Student: The target is a four helix bundle protein from Robertkochia marina: MMMTSRISYPQGNRRAQDLPVYKKAVEIFSMSRELVRLATADKNLLDMSLSRERLDRISSSLLSSSIGLAPSIAMVEGSPDPLMRIKSLRFLQQETGKLQRYCEQIDSRLGHSKTFVKRLQNEIVQFRKLQSHWVGRLRELN

The starting binder is a nanobody: DVQLQESGGGLVQAGGSLRLSCAASGSIDDIFIMGWWRQAPGKEREFVARIIDGTNIALADSVKGRFTISIDSAENTLALQMNRLKPEDTAVYYCFALSTRVYWGQGTQVTVSS

Backbone model:
Amino acid sequence: MMMTSRISYPQGNRRAQDLPVYKKAVEIFSMSRELVRLATADKNLLDMSLSRERLDRISSSLLSSSIGLAPSIAMVEGSPDPLMRIKSLRFLQQETGKLQRYCEQIDSRLGHSKTFVKRLQNEIVQFRKLQSHWVGRLRELN
Amino acid sequence: DVQLQESGGGLVQAGGSLRLSCAASGSIDDIFIMGWWRQAPGKEREFVARIIDGTNIALADSVKGRFTISIDSAENTLALQMNRLKPEDTAVYYCFALSTRVYWGQGTQVTVSS
């Protein structure tokens, strides 16, 4: 097996998976999925988005925004194209802001005993801190 | 922590009724979603019903019109009234509660014979 027997993994993807910011993104997705499954009667994304229930529609948006976090980090880490990295970072920052707002909207609709949602909000706060540290390190290297 | 104990399962003929109960104990003041999932042999767990803040009810399409979910807040007990039972309702029924994390009961067997 000549040149093709050398395995070359996408370096950004493997390196990205080791980053604290990437691991937090995966945790936020996992928590979002768990909440959404229990709150929306296990609807899929399409059914949530078309639901007459506002909680289902907000949940669809929350889950959709949470899905994109880790791939965007991987794109920033691994893309050779500087424009794609900038676009991915801006997308990540926009989706993180949306997640914060969606959690606030869910919290306001569920009343006062929503400790899981408060946990998720706290994880998003920690994610923003990890983002800032990670972005600062990327800029120092350039 | 929250502990959940299901009861009320059993064997019933098709068309019959059962009432499942789930008693919650421990740190119950933080619970805001309670409900039921079920698992038939060889299948993945599926949603049955849930209640948010004791008032906002959702049921799976397959059980609407036949099952009713309720909470007795004085007894901290979740109930599932199951009417017009069908053989396809045969499963282990699990109670859940969502507070800081999800808690599951051990399950109670429901068997519906034709």

How does it sit on the target?

Tutor: The structures and outcomes here are all computed predictions, unverified by measurement. Numbering runs sequentially along each chain, without an antibody scheme.

The binder's F96, L98 and V102 in CDR3, with framework W37, gather around target L38. In CDR1, F32 rests against target L110, K114 and F116. Binder I33, R50 and I52 meet target A39, while the backbone at binder positions 99 and 100 hydrogen bonds to target T115, F116 and R119. This is our first parent, the best design so far, to which a trial's mutations are applied.

Student: What happens with R to Y at position 50 and A to F at position 58, both in CDR2?

Tutor: Predicted affinity falls sharply. In the parent, R50 hydrogen bonds to the backbone of target A39, and A58 grazes target A41. The variant has no reliable placement, so a lost bond and crowding by two rings are only possible explanations.

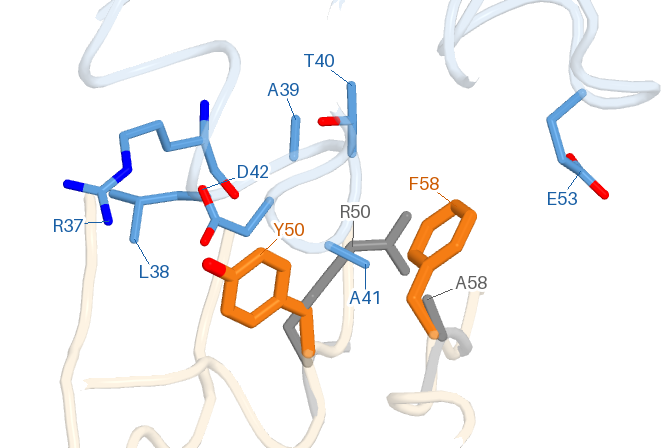
R to Y at position 50 and A to F at position 58, overlaid on the parent's pose near target A39 and A41, with old side chains gray, new ones orange and target residues blue. These views use one predicted model apiece and draw its polar contacts as dashes; the text counts only contacts that most of the models share.

Student: And L to F at position 98 with T to S at position 100, in CDR3?

Tutor: The pair is predicted to destabilize the complex greatly. F98 keeps leucine's contacts with target L38 and F116 and adds E34 and L35. However, the backbone bonds from binder 100 to target T115 and binder 99 to target F116 disappear. The larger ring may push the loop out of register.

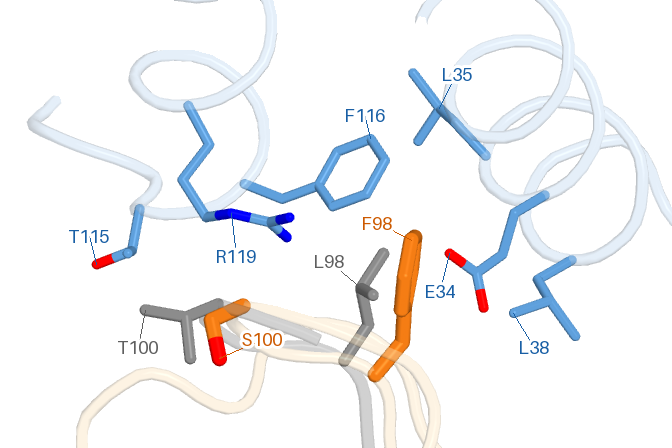
L to F at position 98 and T to S at position 100, with target L38, T115, F116 and R119.

Student: What about D to G at position 53 in CDR2 and F to W at position 96 in CDR3?

Tutor: This variant is predicted to bind much worse. The parent's D53 skims target L110 and its F96 lies against target L38, but the new contacts are uncertain. Glycine might loosen CDR2, or tryptophan might be too bulky.

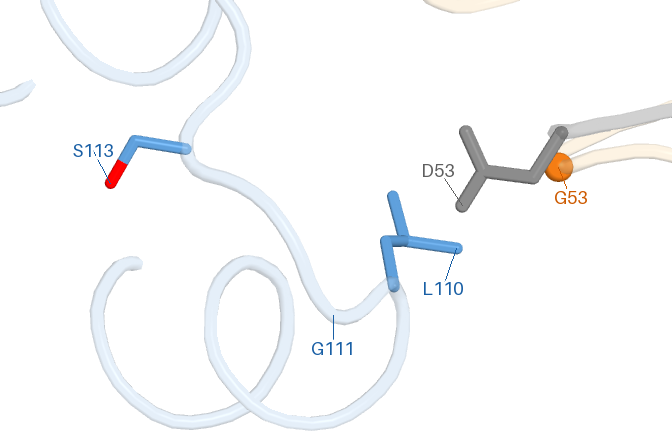
D to G at position 53, with target L110, G111 and S113.

Student: How does A to W at position 58 fare with V to Y at position 102?

Tutor: It is predicted to be strongly deleterious. Small side chains beside target A41, E34 and L38 become large aromatics, and no convincing arrangement emerges. Both rings tried at binder 58 accompany losses, suggesting limited room, though neither is tested alone.

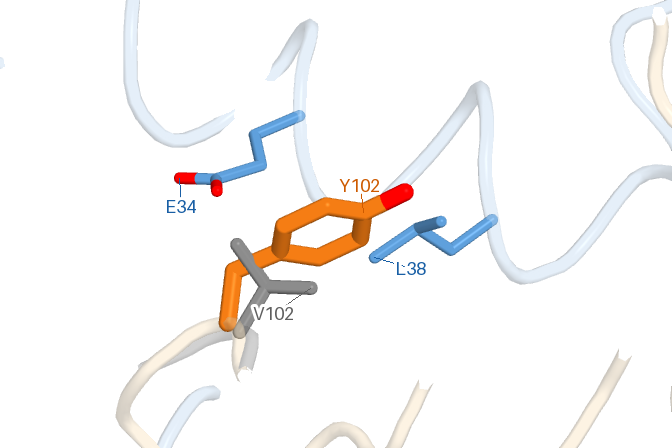
V to Y at position 102, overlaid on the parent's pose beside target E34 and L38.

Student: What comes of S to E at position 99 and T to D at position 100?

Tutor: Predicted affinity rises, and this becomes the parent. E99 keeps the backbone bond to target F116, and D100 the one to R119. Their hydrogen bonds to target T115 go, though D100 still leans on it. Elsewhere, binder I33 gains target L38, and binder D53 bonds to the backbone of target G111. The acids may suit the positive charge around target K114 and R119, although neither shows a salt bridge.

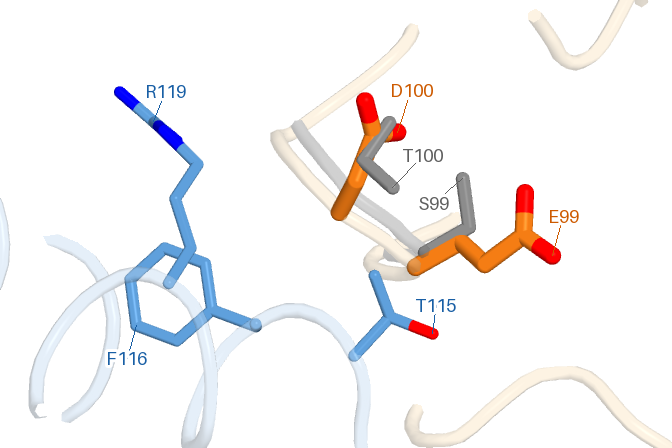
S to E at position 99 and T to D at position 100, with target T115, F116 and R119.

Student: And F to L at position 32 with D to P at position 100?

Tutor: Together they are predicted to destabilize the complex severely, leaving its geometry unresolved. In this parent, F32 contacts target L35, L110, K114 and V117, a patch leucine may fill poorly. Proline restricts the backbone and lacks an amide hydrogen, which could disturb the loop's bonding to target R119.

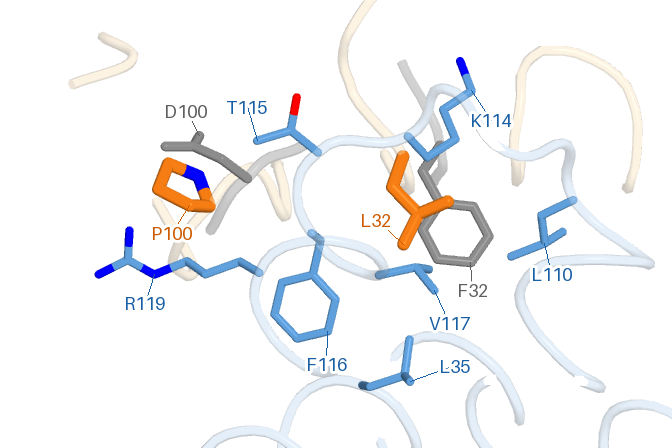
F to L at position 32 and D to P at position 100, with target L35, L110, V117 and R119.

Student: What about D to T at position 53 and L to P at position 98?

Tutor: Predicted affinity drops steeply. The parent's D53 bonds to target G111 and forms a salt bridge with K114, while its L98 covers target L38 and F116. The variant cannot be placed reliably, but threonine removes the charge and proline may distort CDR3.

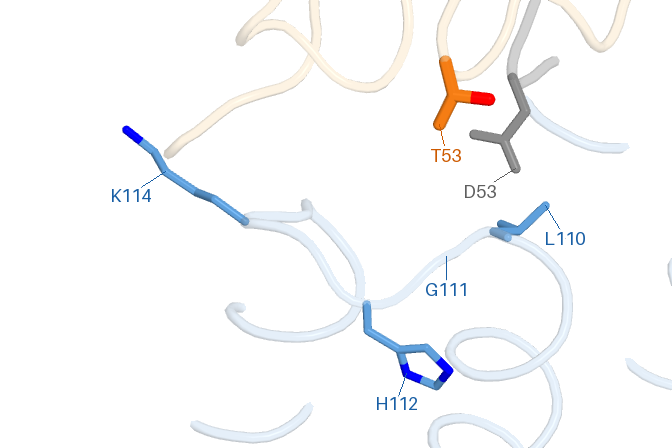
D to T at position 53, with target G111 and K114.

Student: Suppose we take R to L at position 50 and I to L at position 52?

Tutor: The design is predicted to bind far worse, with no dependable fit. Both original residues meet target A39. Leucine's side chain cannot replace arginine's hydrogen bond, and its branching differs from isoleucine's, so either mutation could matter.

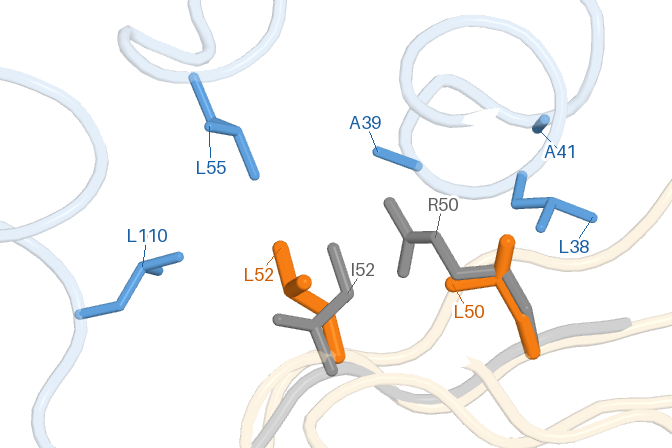
R to L at position 50 and I to L at position 52, overlaid on the parent's pose near target L38, A39 and L55.

Student: And I to V at position 33 in CDR1, with F to L at position 96?

Tutor: That is predicted to be highly deleterious. Both parent residues touch target L38, and binder I33 also reaches target A39. The new contacts are unclear, but smaller side chains plausibly leave gaps around this helix.

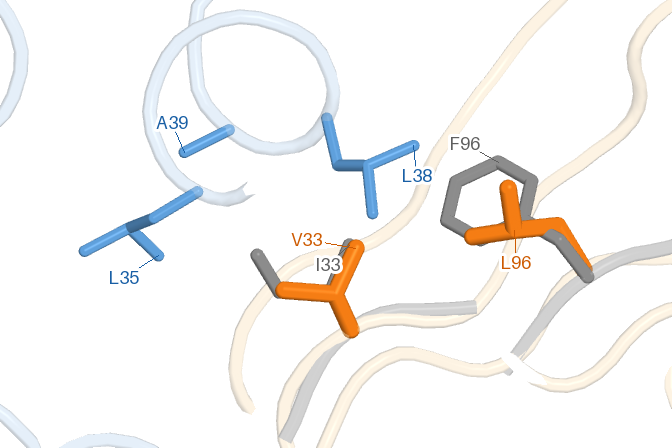
I to V at position 33 and F to L at position 96, overlaid on the parent's pose near target L35, L38 and A39.

Student: What follows from D to V at position 100 and V to L at position 102?

Tutor: They are predicted to stabilize the complex, and both carry forward. V100 keeps the backbone bond to target R119 and now lies against that residue. L102 retains target E34 but leaves L38, which gains contact with binder W37 and a backbone hydrogen bond from binder R50. Framework F47 also reaches target D42, so the benefit may come from the whole binder settling differently.

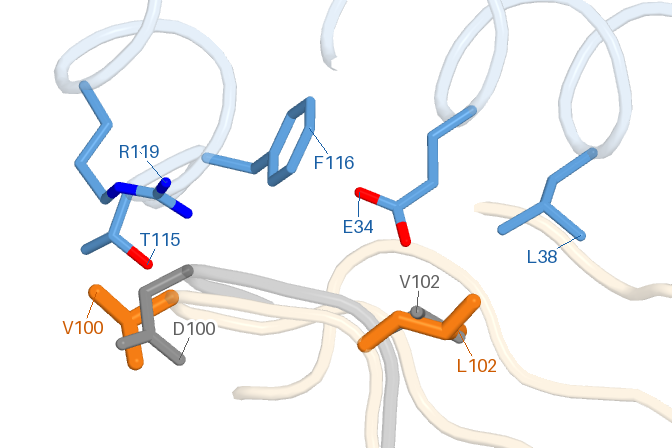
D to V at position 100 and V to L at position 102, with target E34, L38 and R119.

Student: How about F to Y at position 32 and I to Y at position 33?

Tutor: Predicted affinity falls a long way, and the binder has no clear placement. The parent's F32 sits among target L35, L110 and V117, where a buried hydroxyl could be costly. Tyrosine at 33 may crowd target L38 and A39.

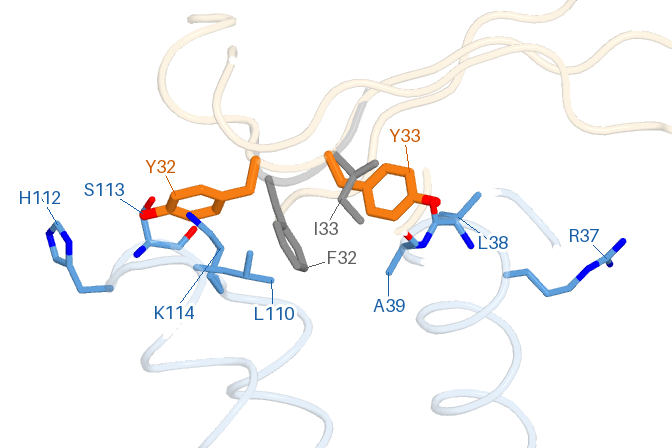
F to Y at position 32 and I to Y at position 33, overlaid on the parent's pose near target L38, A39 and L110.

Student: And D to L at position 53 with E to Y at position 99?

Tutor: This is predicted to bind much worse. L53 turns a glancing contact with target L110 into packing, and Y99 adds target T115 while keeping the backbone bond to F116. These contacts do not explain the loss, though removing two acids near a basic surface might.

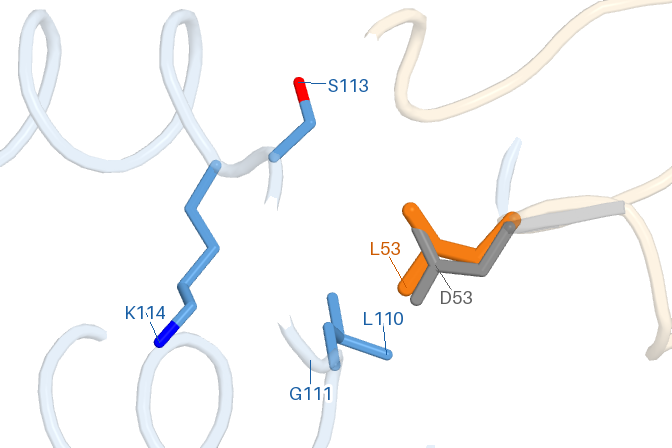
D to L at position 53, with target L110 and K114.

Student: What do F to Q at position 32 and V to M at position 100 do?

Tutor: They are predicted to destabilize the complex. Q32 leaves the hydrophobic patch for target H112 and T115, and binder I33 loses target L38 and A39. M100 keeps its contacts with target R119 and adds K114, so disrupted CDR1 packing seems the likelier cause.

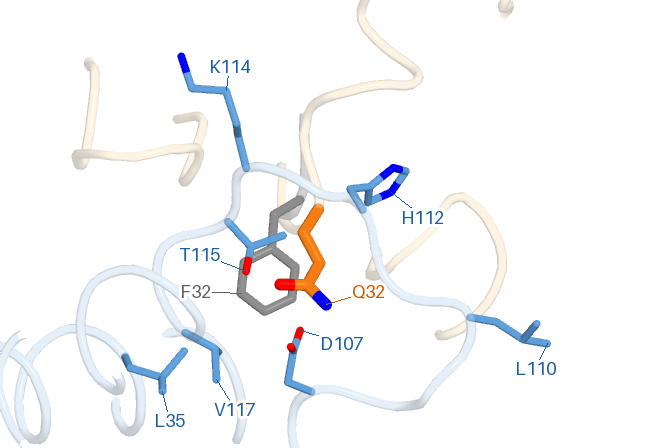
F to Q at position 32, with target L35, L110, H112, T115 and V117.

Student: What about L to I at position 98 and R to Y at position 101, in CDR3?

Tutor: The pair is predicted to be very deleterious, with no trustworthy bound structure. The parent's L98 contacts target L35, L38 and F116, whereas its R101 only brushes target F116 and R119. Isoleucine branches nearer the backbone and may fit badly, but tyrosine could contribute too.

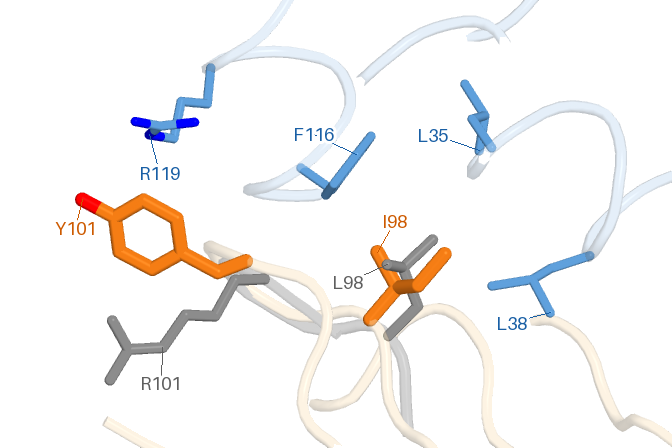
L to I at position 98 and R to Y at position 101, with target L35, L38, F116 and R119.

Student: And N to D at position 56 in CDR2, with V to D at position 100?

Tutor: This is predicted to bind better and becomes the parent. N56 has no consistent partner, but D56 forms a salt bridge with target R109. D100 gives up valine's packing against target R119 while keeping the backbone bond. The new charge pair is a plausible contributor, though the trial does not separate the mutations.

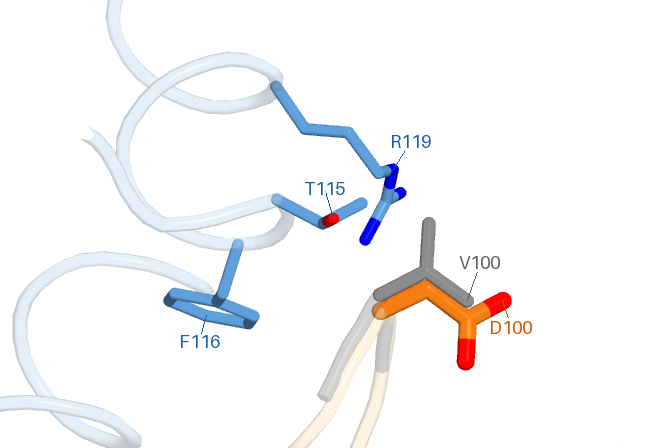
V to D at position 100, with target T115, F116 and R119.

Student: What happens with E to S at position 99 and L to V at position 102?

Tutor: The pair is predicted to be roughly neutral, so the parent stays. S99 regains its backbone bond to target T115, and V102 its contact with target L38. Meanwhile, binder I33 and R50 lose interactions with that leucine, so gains and losses may cancel.

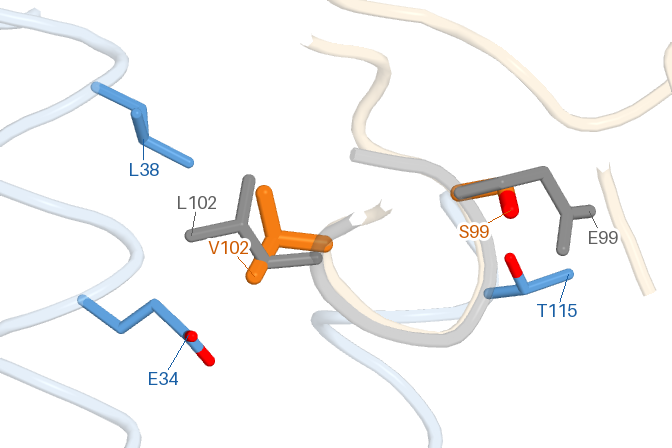
E to S at position 99 and L to V at position 102, with target E34, L38 and T115.

Student: How about D to Y at position 56 and L to H at position 102?

Tutor: Predicted affinity falls greatly, and the binding geometry is uncertain. Tyrosine cannot keep the salt bridge to target R109, and histidine may fit against target E34 less well than leucine.

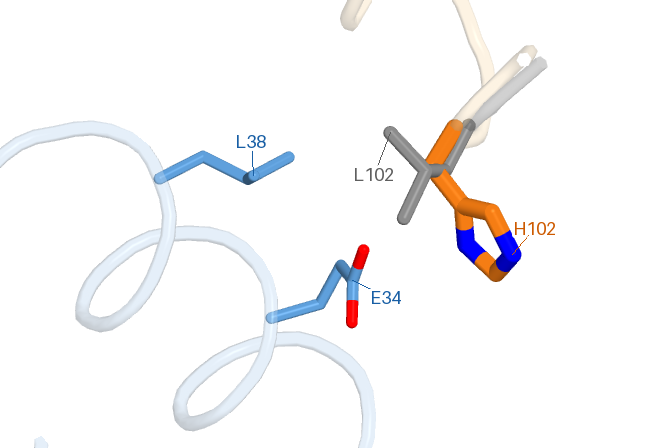
L to H at position 102, with target E34 and L38.

Student: And I to A at position 52 with L to I at position 102?

Tutor: These are predicted to destabilize the complex substantially. I52 lightly touches target A39, L55 and L110, whereas alanine only grazes L55. I102 adds target L38, but binder R50 loses its bond there and binder F47 loses target D42. Isoleucine at 52 may support its neighbours more than its light contacts suggest.

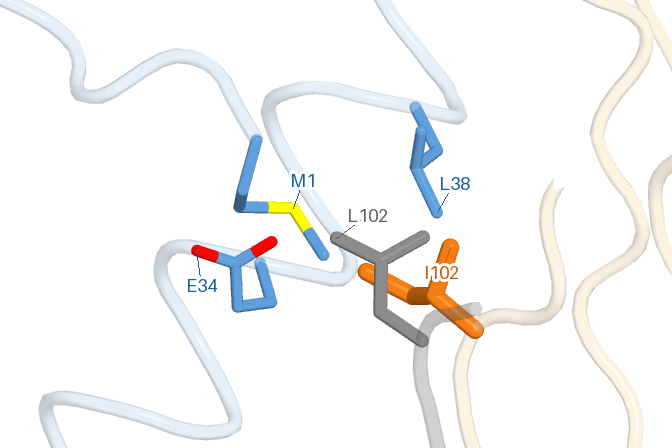
L to I at position 102, with target E34 and L38.

Student: Which design is best overall?

Tutor: It carries N to D at position 56, S to E at position 99, T to D at position 100 and V to L at position 102, and is predicted to bind far better than the start: DVQLQESGGGLVQAGGSLRLSCAASGSIDDIFIMGWWRQAPGKEREFVARIIDGTDIALADSVKGRFTISIDSAENTLALQMNRLKPEDTAVYYCFALEDRLYWGQGTQVTVSS

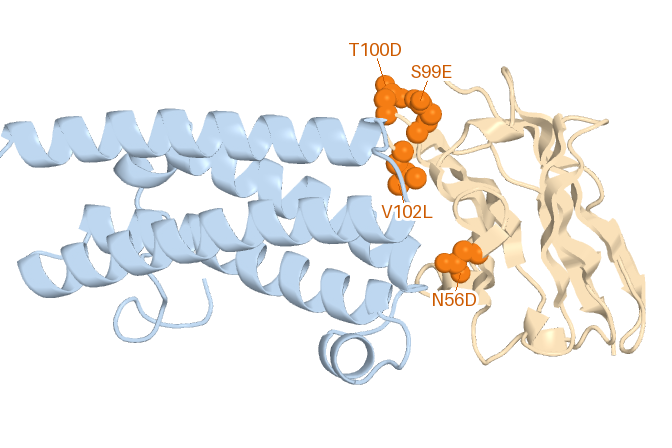
The final complex, with the target pale blue, the binder pale orange and side chains that differ from the start as orange spheres.

Student: What does this target want from a binder?

Tutor: The predictions favor closely fitted hydrophobic side chains: binder F32 against target L35, L110 and V117, and binder I33, W37, F96 and L98 around target L38. Alongside, they favor binder F47 against target A41 and D42, and binder R50 bonding to the backbone of target L38 and A39.

Aspartates at binder 53 and 56 complement target K114 and R109. Binder 99 and 100 hold target F116 and R119 through their backbones and tolerate some variety, while leucine or valine suits 102.

Since the mutations come in pairs, individual blame is tentative. Still, the predictions argue against prolines in CDR3, large rings at 58, polar replacements at 32, removing R50 and reshaping the hydrophobic core, even when that adds contacts.